The starting design is a 124-residue nanobody (VHH) with no well-defined predicted position on its target, a Tsi6 domain-containing protein from Gammaproteobacteria. All structures and binding outcomes here come from computer modelling rather than measurement.

Target sequence: MNKQSYTAMDYIENALGVIQERKSIHPSFSLYNMAGKQVAYVRDILTGKNKDKSKLHTLNLGAMAAKEFETTDEELARHLSNVNYIASQMAQGLKVILPHEQDNEYLKRQKRYRN

Starting binder sequence: EVQLVESGGGLVQPGGSLRLSCAASGFALSGYPWIGWVRRAPGKGEELVARIFTKGGTTSYADSVKGRFTISADISKNTAYLQMNSLRVEDTAVYYCAKLTPGGDDDDFDVDYWGQGTLVTVSS

Folding the sequences together gives this model.
């Protein structure tokens, strides 16, 4: 099995990069700003810059991926789904398992979020 | 480890051109990075003059350089470039290649990693 050396931060930074590109093309579309704020919050929790984990339970990244972007921007939906997978484990106090670290388990979870 | 190595700086007369290079290692430009050029002039603060989303090719420029500078990337060489044309004395600065991270809110970008800088002097 060919394992990537991606970290949680890599998934988060990749999502922020895509979001910022979409914002630069469509600056008035508020969902990009909302997604950016939520992913940046997850980053700040992960790095310890923000200690207030209470908002992890209020994120709607998974809903944005499935309801807003799945059919209109599949690439962005995939990135948001990956961050949501990480953030939901953080919210539950779990040891985070990264999307690429669970062969079949990751693929099963990715399908549920995307479909 | 992430490294950014700049080259191509030097002395040039007003109206001249220079091309700066930034060789990246420790990450791939084929991923989703934003790469930028930040300059520091003597006695002045930092200015992000150009940035590129290397995956999609989307670029942005500071008003002070728009129309004169062009940022680009060569994925196969893992290298970014800044073509500087119609140079002016006020473009004199140390130019840093930077791996950027979006702020997520109203902030556009923070610098994640800095290069060591290359000096550009525009003087007659």
């Amino acid at each position: 099995m060919n394992k990537q050396s991606y970290t949680a931060m890599d998934y988060i930074e990749n999502a922020l990069g895509v979001i910022q590109e979409r914002k630069s093309i469509h600056p008035s579309f508020s969902l990009y700003n909302m997604a950016g704020k939520q992913v940046a919050y997850v980053r700040d929790i992960l790095t310890g810059k923000n200690k207030d984990k209470s908002k992890l339970h209020t994120l709607n990244l998974g809903a944005m991926a499935a309801k807003e972007f799945e059919t209109t921007d599949e690439e962005l939906a995939r990135h948001l789904s990956n961050v949501n997978y990480i953030a939901s484990q953080m919210a539950q106090g779990l040891k985070v398992i990264l999307p690429h670290e669970q062969d079949n388990e990751y693929l099963k979870r990715q399908k549920r979020y995307r479909n | 480890e992430v490294q950014l190595v700049e080259s191509g700086g030097g002395l040039v007369q007003p109206g001249g051109s220079l091309r700066l290079s930034c060789a990246a290692s420790g990450f791939a430009l084929s991923g989703y990075p934003w790469i930028g050029w930040v300059r520091r002039a003597p006695g002045k603060g930092e200015e992000l003059v150009a940035r590129i989303f290397t995956k999609g090719g989307t670029t942005s420029y500071a008003d002070s350089v728009k129309g004169r500078f062009t940022i680009s990337a060569d994925i196969s060489k893992n290298t970014a470039y800044l073509q500087m044309n119609s140079l002016r004395v006020e473009d004199t600065a140390v130019y840093y290649c930077a791996k950027l991270t979006p702020g997520g809110d109203d902030d556009d970008f923070d610098v994640d990693y800095w290069g060591q800088g290359t000096l550009v002097t525009v003087s007659s």

Residues are numbered sequentially along each chain, not by an antibody scheme. Each mutant is made from, and compared with, the best design so far, called the current lead.

The first mutation is T to N at position 58, in the binder's CDR2, and predicted affinity worsens. A small branched alcohol gives way to an amide, but neither design can be placed reliably on the target, so no contact explains the drop. The starting design remains the current lead.

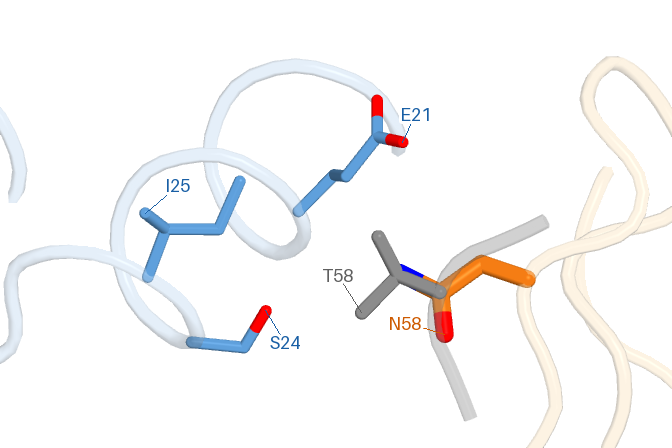
T to N at position 58, with the old side chain gray, the new one orange and target residues E21, S24 and I25 blue. These views use one predicted model apiece and draw its polar contacts as dashes; the text follows the consensus of the predictions, so the two can differ.

If the binder is mutated from D to Y at position 105, in CDR3, it is predicted to bind far more strongly. A defined pose appears, with Y105 lying against target K37, A40 and D44. It hydrogen bonds to D44 and to the backbone of target A40 and Y41. Tyrosine plausibly suits this helical patch because its ring covers surface while its hydroxyl donates to a carboxylate, which the old aspartate would have repelled. This mutant becomes the current lead.

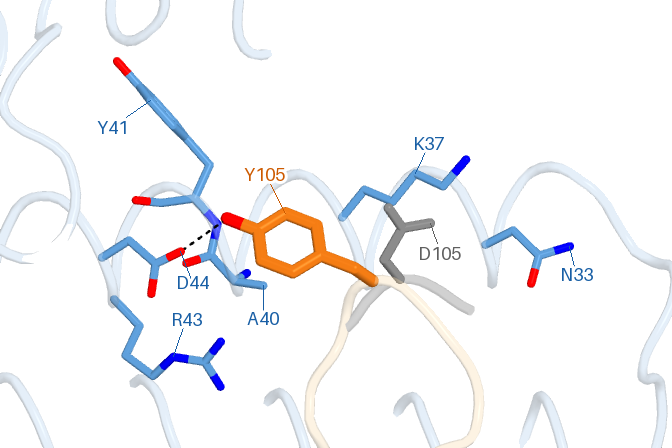
D to Y at position 105, with target K37, A40, Y41 and D44.

With T to S at position 101, in CDR3, the modelled hold on the target loosens sharply. T101 only grazes target E13 and R43. Serine gains a hydrogen bond to R43, while binder D107 loses one to target Q20. Threonine's methyl group may help shape the loop, which would matter even with so little direct contact. T101 stays.

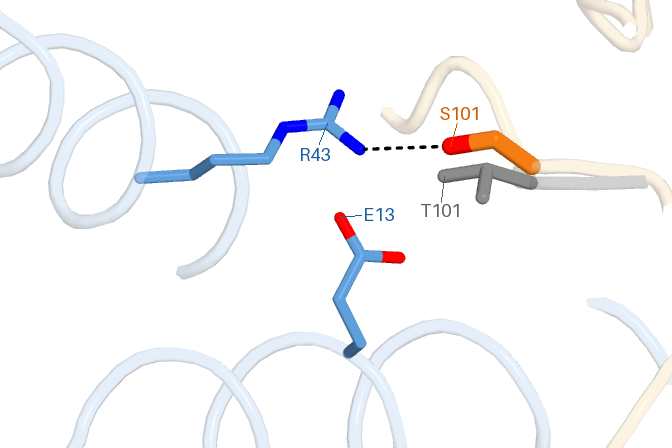
T to S at position 101, beside target E13 and R43.

One would expect the mutant with F to L at position 109, in CDR3, to bind much more weakly than the current lead. F109 rests against target Q20, and with leucine the pose becomes uncertain. Leucine is still hydrophobic, so the size or flat face of the ring is probably what counts.

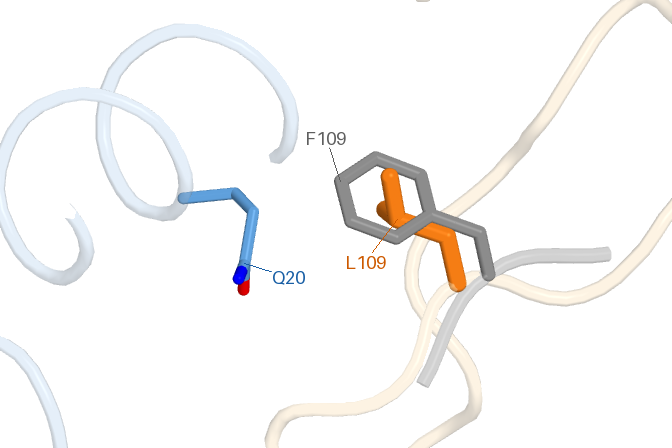
F to L at position 109, next to target Q20.

After W to I at position 34, in CDR1, the predicted interface is far less stable. W34 covers target G17, Q20 and E21 and hydrogen bonds to the G17 backbone, whereas isoleucine merely brushes Q20. Binder F53 shifts from target G17 and V18 to Q20, binder P102 loses its packing on Q20, and the backbone of binder T58 gains a hydrogen bond to target E21. A glycine leaves a shallow hollow on a helix, and the broad indole seems to fit it in a way that positions its neighbours too.

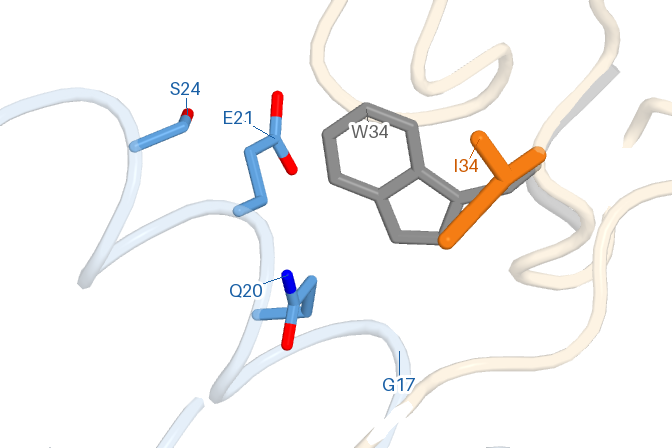
W to I at position 34, with target G17, Q20, E21 and S24.

The computed verdict on W to F at position 34 is much worse binding. Tryptophan's contacts with target G17, Q20 and E21 give way to a complex with no settled arrangement. An aromatic ring alone appears insufficient, perhaps because phenylalanine is smaller and has no NH to offer the G17 backbone.

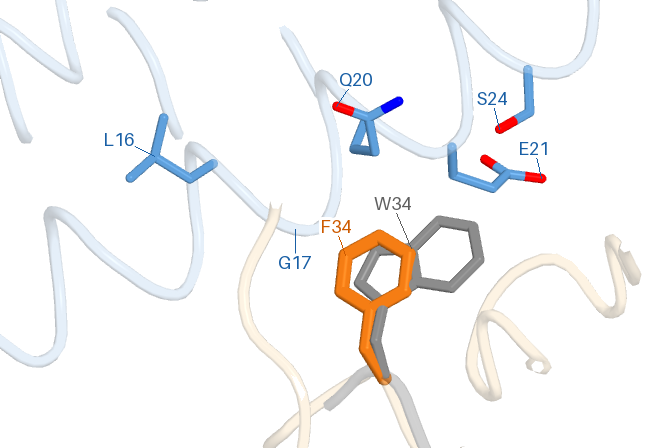
W to F at position 34, laid onto the earlier design's pose, with target L16, G17, Q20, E21 and S24.

The next mutation is F to T at position 109, and predicted affinity falls steeply. The ring that sits on target Q20 is replaced by a short, partly polar side chain, and the binder no longer docks reliably. Threonine probably cannot supply the same packing surface.

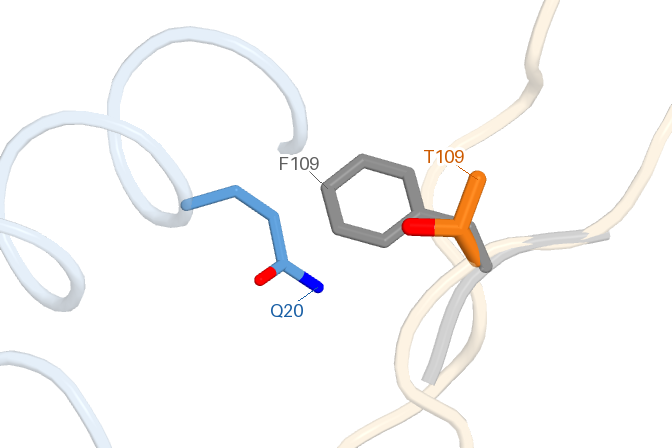
F to T at position 109, next to target Q20.

If the binder carries D to Y at position 107, in CDR3, it is expected to bind far less strongly. D107 makes a salt bridge with target K23 and a hydrogen bond to target Q20, while the mutant has no dependable pose. The same exchange helps at position 105, but this aspartate faces a lysine, so its charge is likely to be useful.

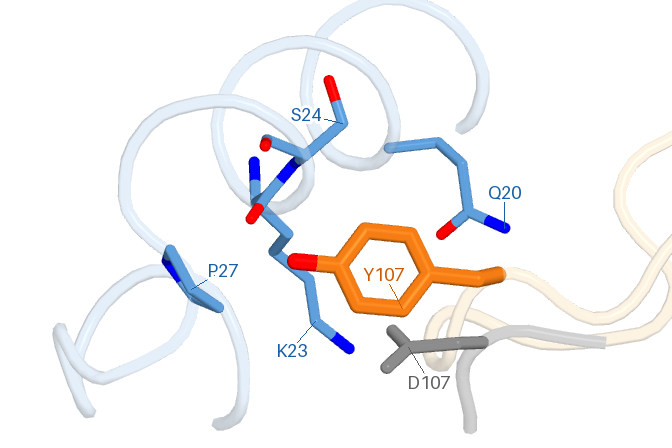
D to Y at position 107, with target Q20, K23, S24 and P27.

With Y to A at position 105, the predicted grip on the target slackens greatly. Alanine removes both the ring that meets target K37, A40 and D44 and the hydrogen-bonding hydroxyl, and the pose is again undefined. This suggests that tyrosine's benefit goes beyond removing the original negative charge.

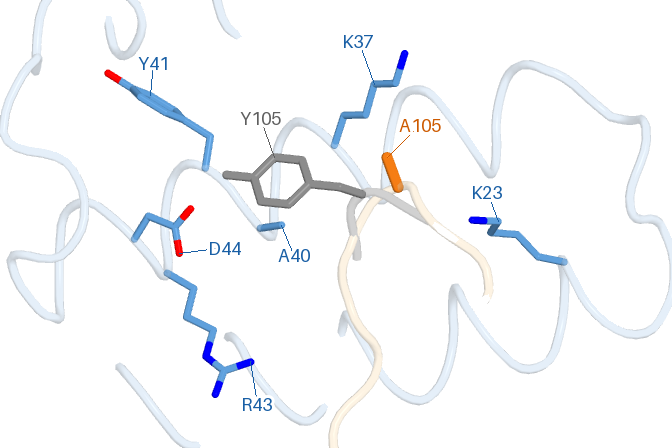
Y to A at position 105, among target K37, A40, Y41, R43 and D44.

Compared with the current lead, F to S at position 109 is expected to give much weaker binding. Serine offers little to replace the ring against target Q20, and no clear docking emerges. As with leucine and threonine, the result points to a need for a large, flat side chain.

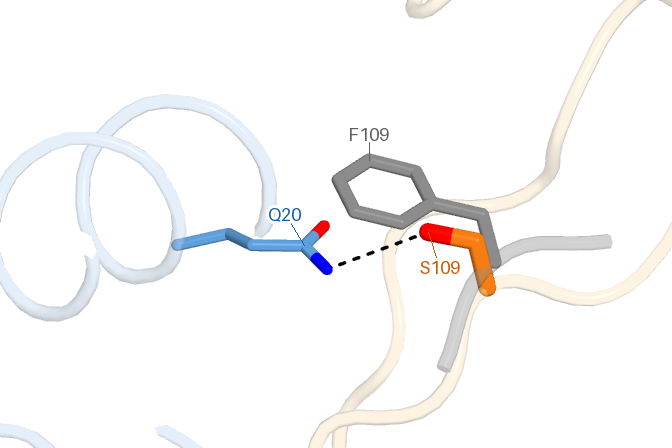
F to S at position 109, next to target Q20.

The modelled interface after Y to L at position 105 is much less stable, and the binder's placement becomes unclear. Leucine supplies hydrophobic bulk, but its side chain cannot reproduce tyrosine's hydrogen bonds to target D44 and the backbone of A40 and Y41. The site seems to reward reach and a polar tip together.

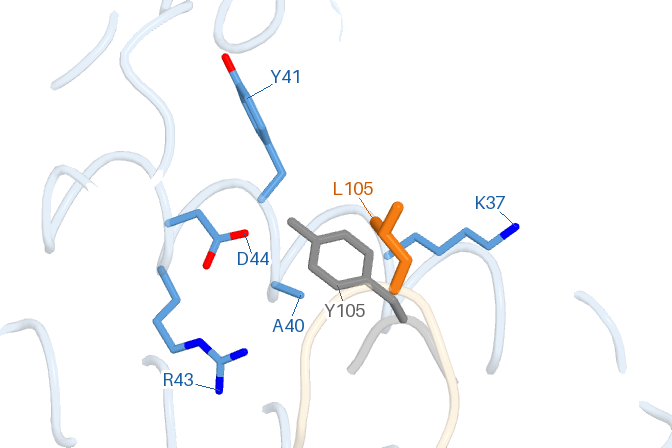
Y to L at position 105, among target K37, A40, Y41, R43 and D44.

For Y to W at position 32, in CDR1, the verdict is far worse predicted binding. Binder Y32 nestles among target N14, V18, E75 and H79, hydrogen bonding to E75, R78 and H79. Tryptophan keeps only a glancing contact with N14, probably because it is too bulky and lacks the hydroxyl. Elsewhere, binder K55 gains a salt bridge to target E75, and binder Y105 loses its bond to the target Y41 backbone.

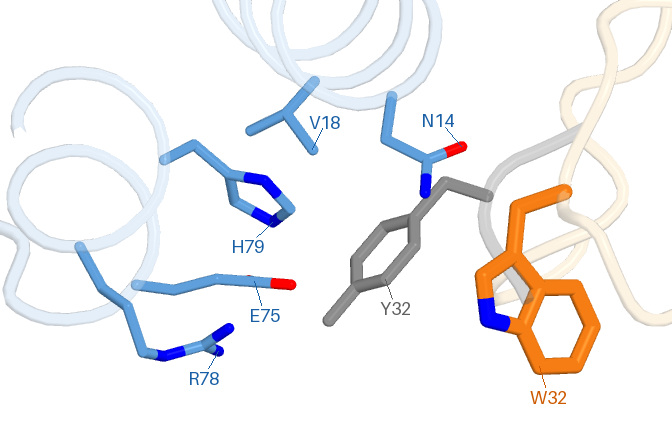
Y to W at position 32, with target N14, V18, E75, R78 and H79.

Next comes G to R at position 56, in CDR2, and predicted affinity improves. Glycine hardly reaches target E21, whereas arginine lies against it and forms a salt bridge. That pairing apparently outweighs both the nearby positive charge of target R22 and the loss of the hydrogen bond between binder D107 and target Q20. This mutant, carrying R56 and Y105, becomes the current lead.

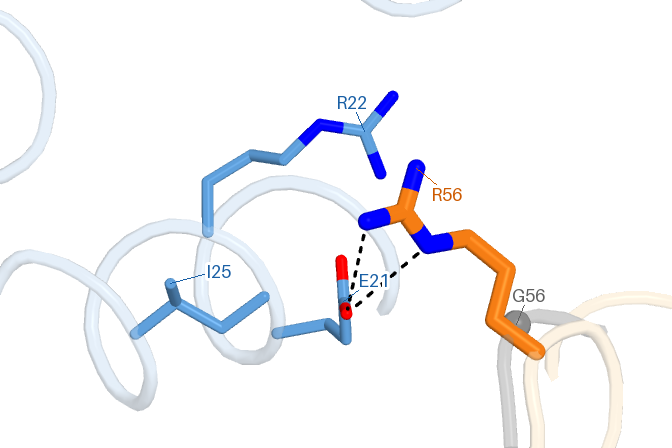
G to R at position 56, with target E21, R22 and I25.

If the current lead is mutated from W to K at position 34, it is predicted to bind far less strongly, and its pose is no longer well determined. Lysine is long and can donate hydrogen bonds, but it has no flat surface to spread over target G17, Q20 and E21. Together with isoleucine and phenylalanine, it suggests that the site needs the indole's combination of breadth and a donor.

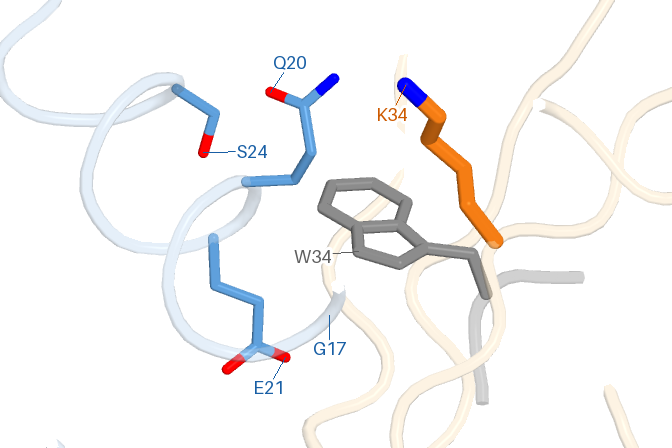
W to K at position 34, with target G17, Q20, E21 and S24.

With Y to D at position 32, the computed hold on the target loosens greatly, leaving no trustworthy pose. In the current lead, this tyrosine fits against target N14, V18, E75 and H79 and hydrogen bonds to E75 and H79. Aspartate is probably too short for that space and would bring a negative charge toward E75.

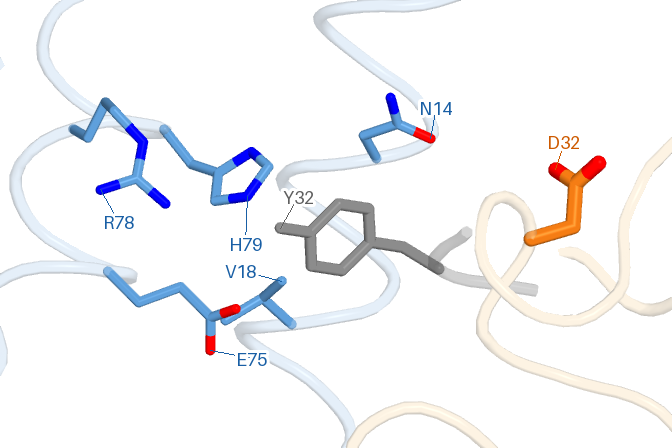
Y to D at position 32, laid onto the earlier design's pose, with target N14, V18, E75, R78 and H79.

One would expect the mutant with G to A at position 26, in CDR1, to bind much more weakly than the current lead. G26 only skims target M1, and alanine makes no consistent contact, while binder R56 gains a salt bridge to target E75. These contacts do not explain the loss. The loop may need a backbone conformation that glycine adopts more easily.

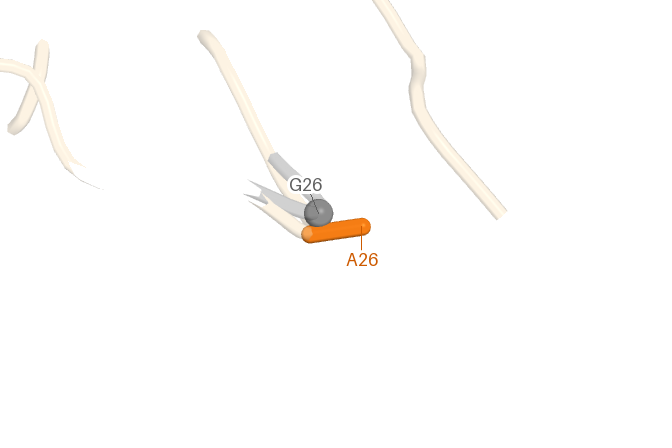
G to A at position 26, with no target residue near enough to be drawn.

After D to L at position 107, the interface is predicted to be far less stable. D107 in the current lead pairs with target K23, and with leucine the binder finds no definite seat. Both leucine and tyrosine remove the carboxylate, which supports the inference that this salt bridge matters.

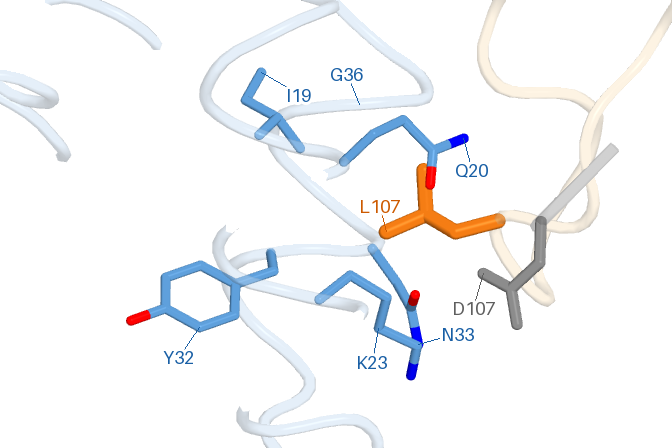
D to L at position 107, with target I19, Q20, K23, N33 and G36.

The best design overall combines D to Y at position 105 with G to R at position 56. It has a confidently modelled interface and is predicted to bind far better than the start.

Final binder sequence: EVQLVESGGGLVQPGGSLRLSCAASGFALSGYPWIGWVRRAPGKGEELVARIFTKRGTTSYADSVKGRFTISADISKNTAYLQMNSLRVEDTAVYYCAKLTPGGYDDDFDVDYWGQGTLVTVSS

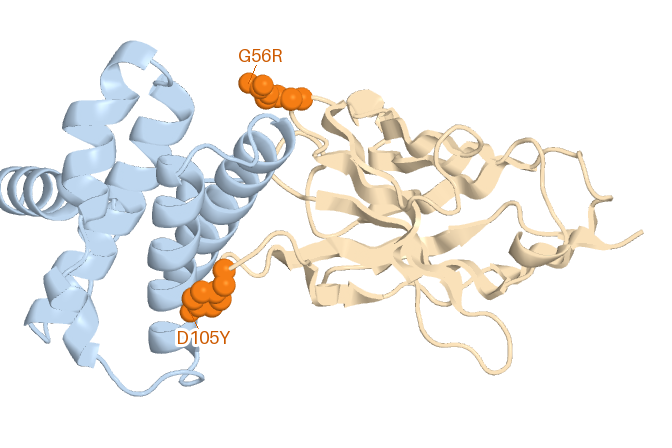
The whole final complex, with the target pale blue, the binder pale orange and the mutated side chains R56 and Y105 as orange spheres.

The predictions favor a binder that sets specific aromatic side chains on the target's helices. Binder Y105 covers target K37 and A40 and hydrogen bonds to target D44 and the Y41 backbone. Binder W34 spans target G17, Q20 and E21, with binder F53 alongside and F109 on Q20. Binder Y32 fits among target N14, V18, E75 and H79. Positions 32, 34 and 105 appear to need both the ring's shape and its hydrogen-bonding group, while position 109 prefers phenylalanine to the smaller residues tried.

Around these rings, the predictions favor complementary charges: arginine at 56 for target E21 and aspartate at 107 for target K23. Binder T58 and T101 hydrogen bond to target E21 and E13 respectively. The CDR3 backbone also takes part, with P102 and G103 bonding to target R43, G104 to target K37 and D106 to target K23, although these binder positions, like F53, are untested.

The changes to avoid, by these predictions, are shrinking or swapping the interface aromatics, placing an acid beside target D44 or E75, and removing the charge that faces target K23. The models also favor keeping binder G26 and T101, where adding or removing a methyl group is enough to cause a large loss in predicted binding.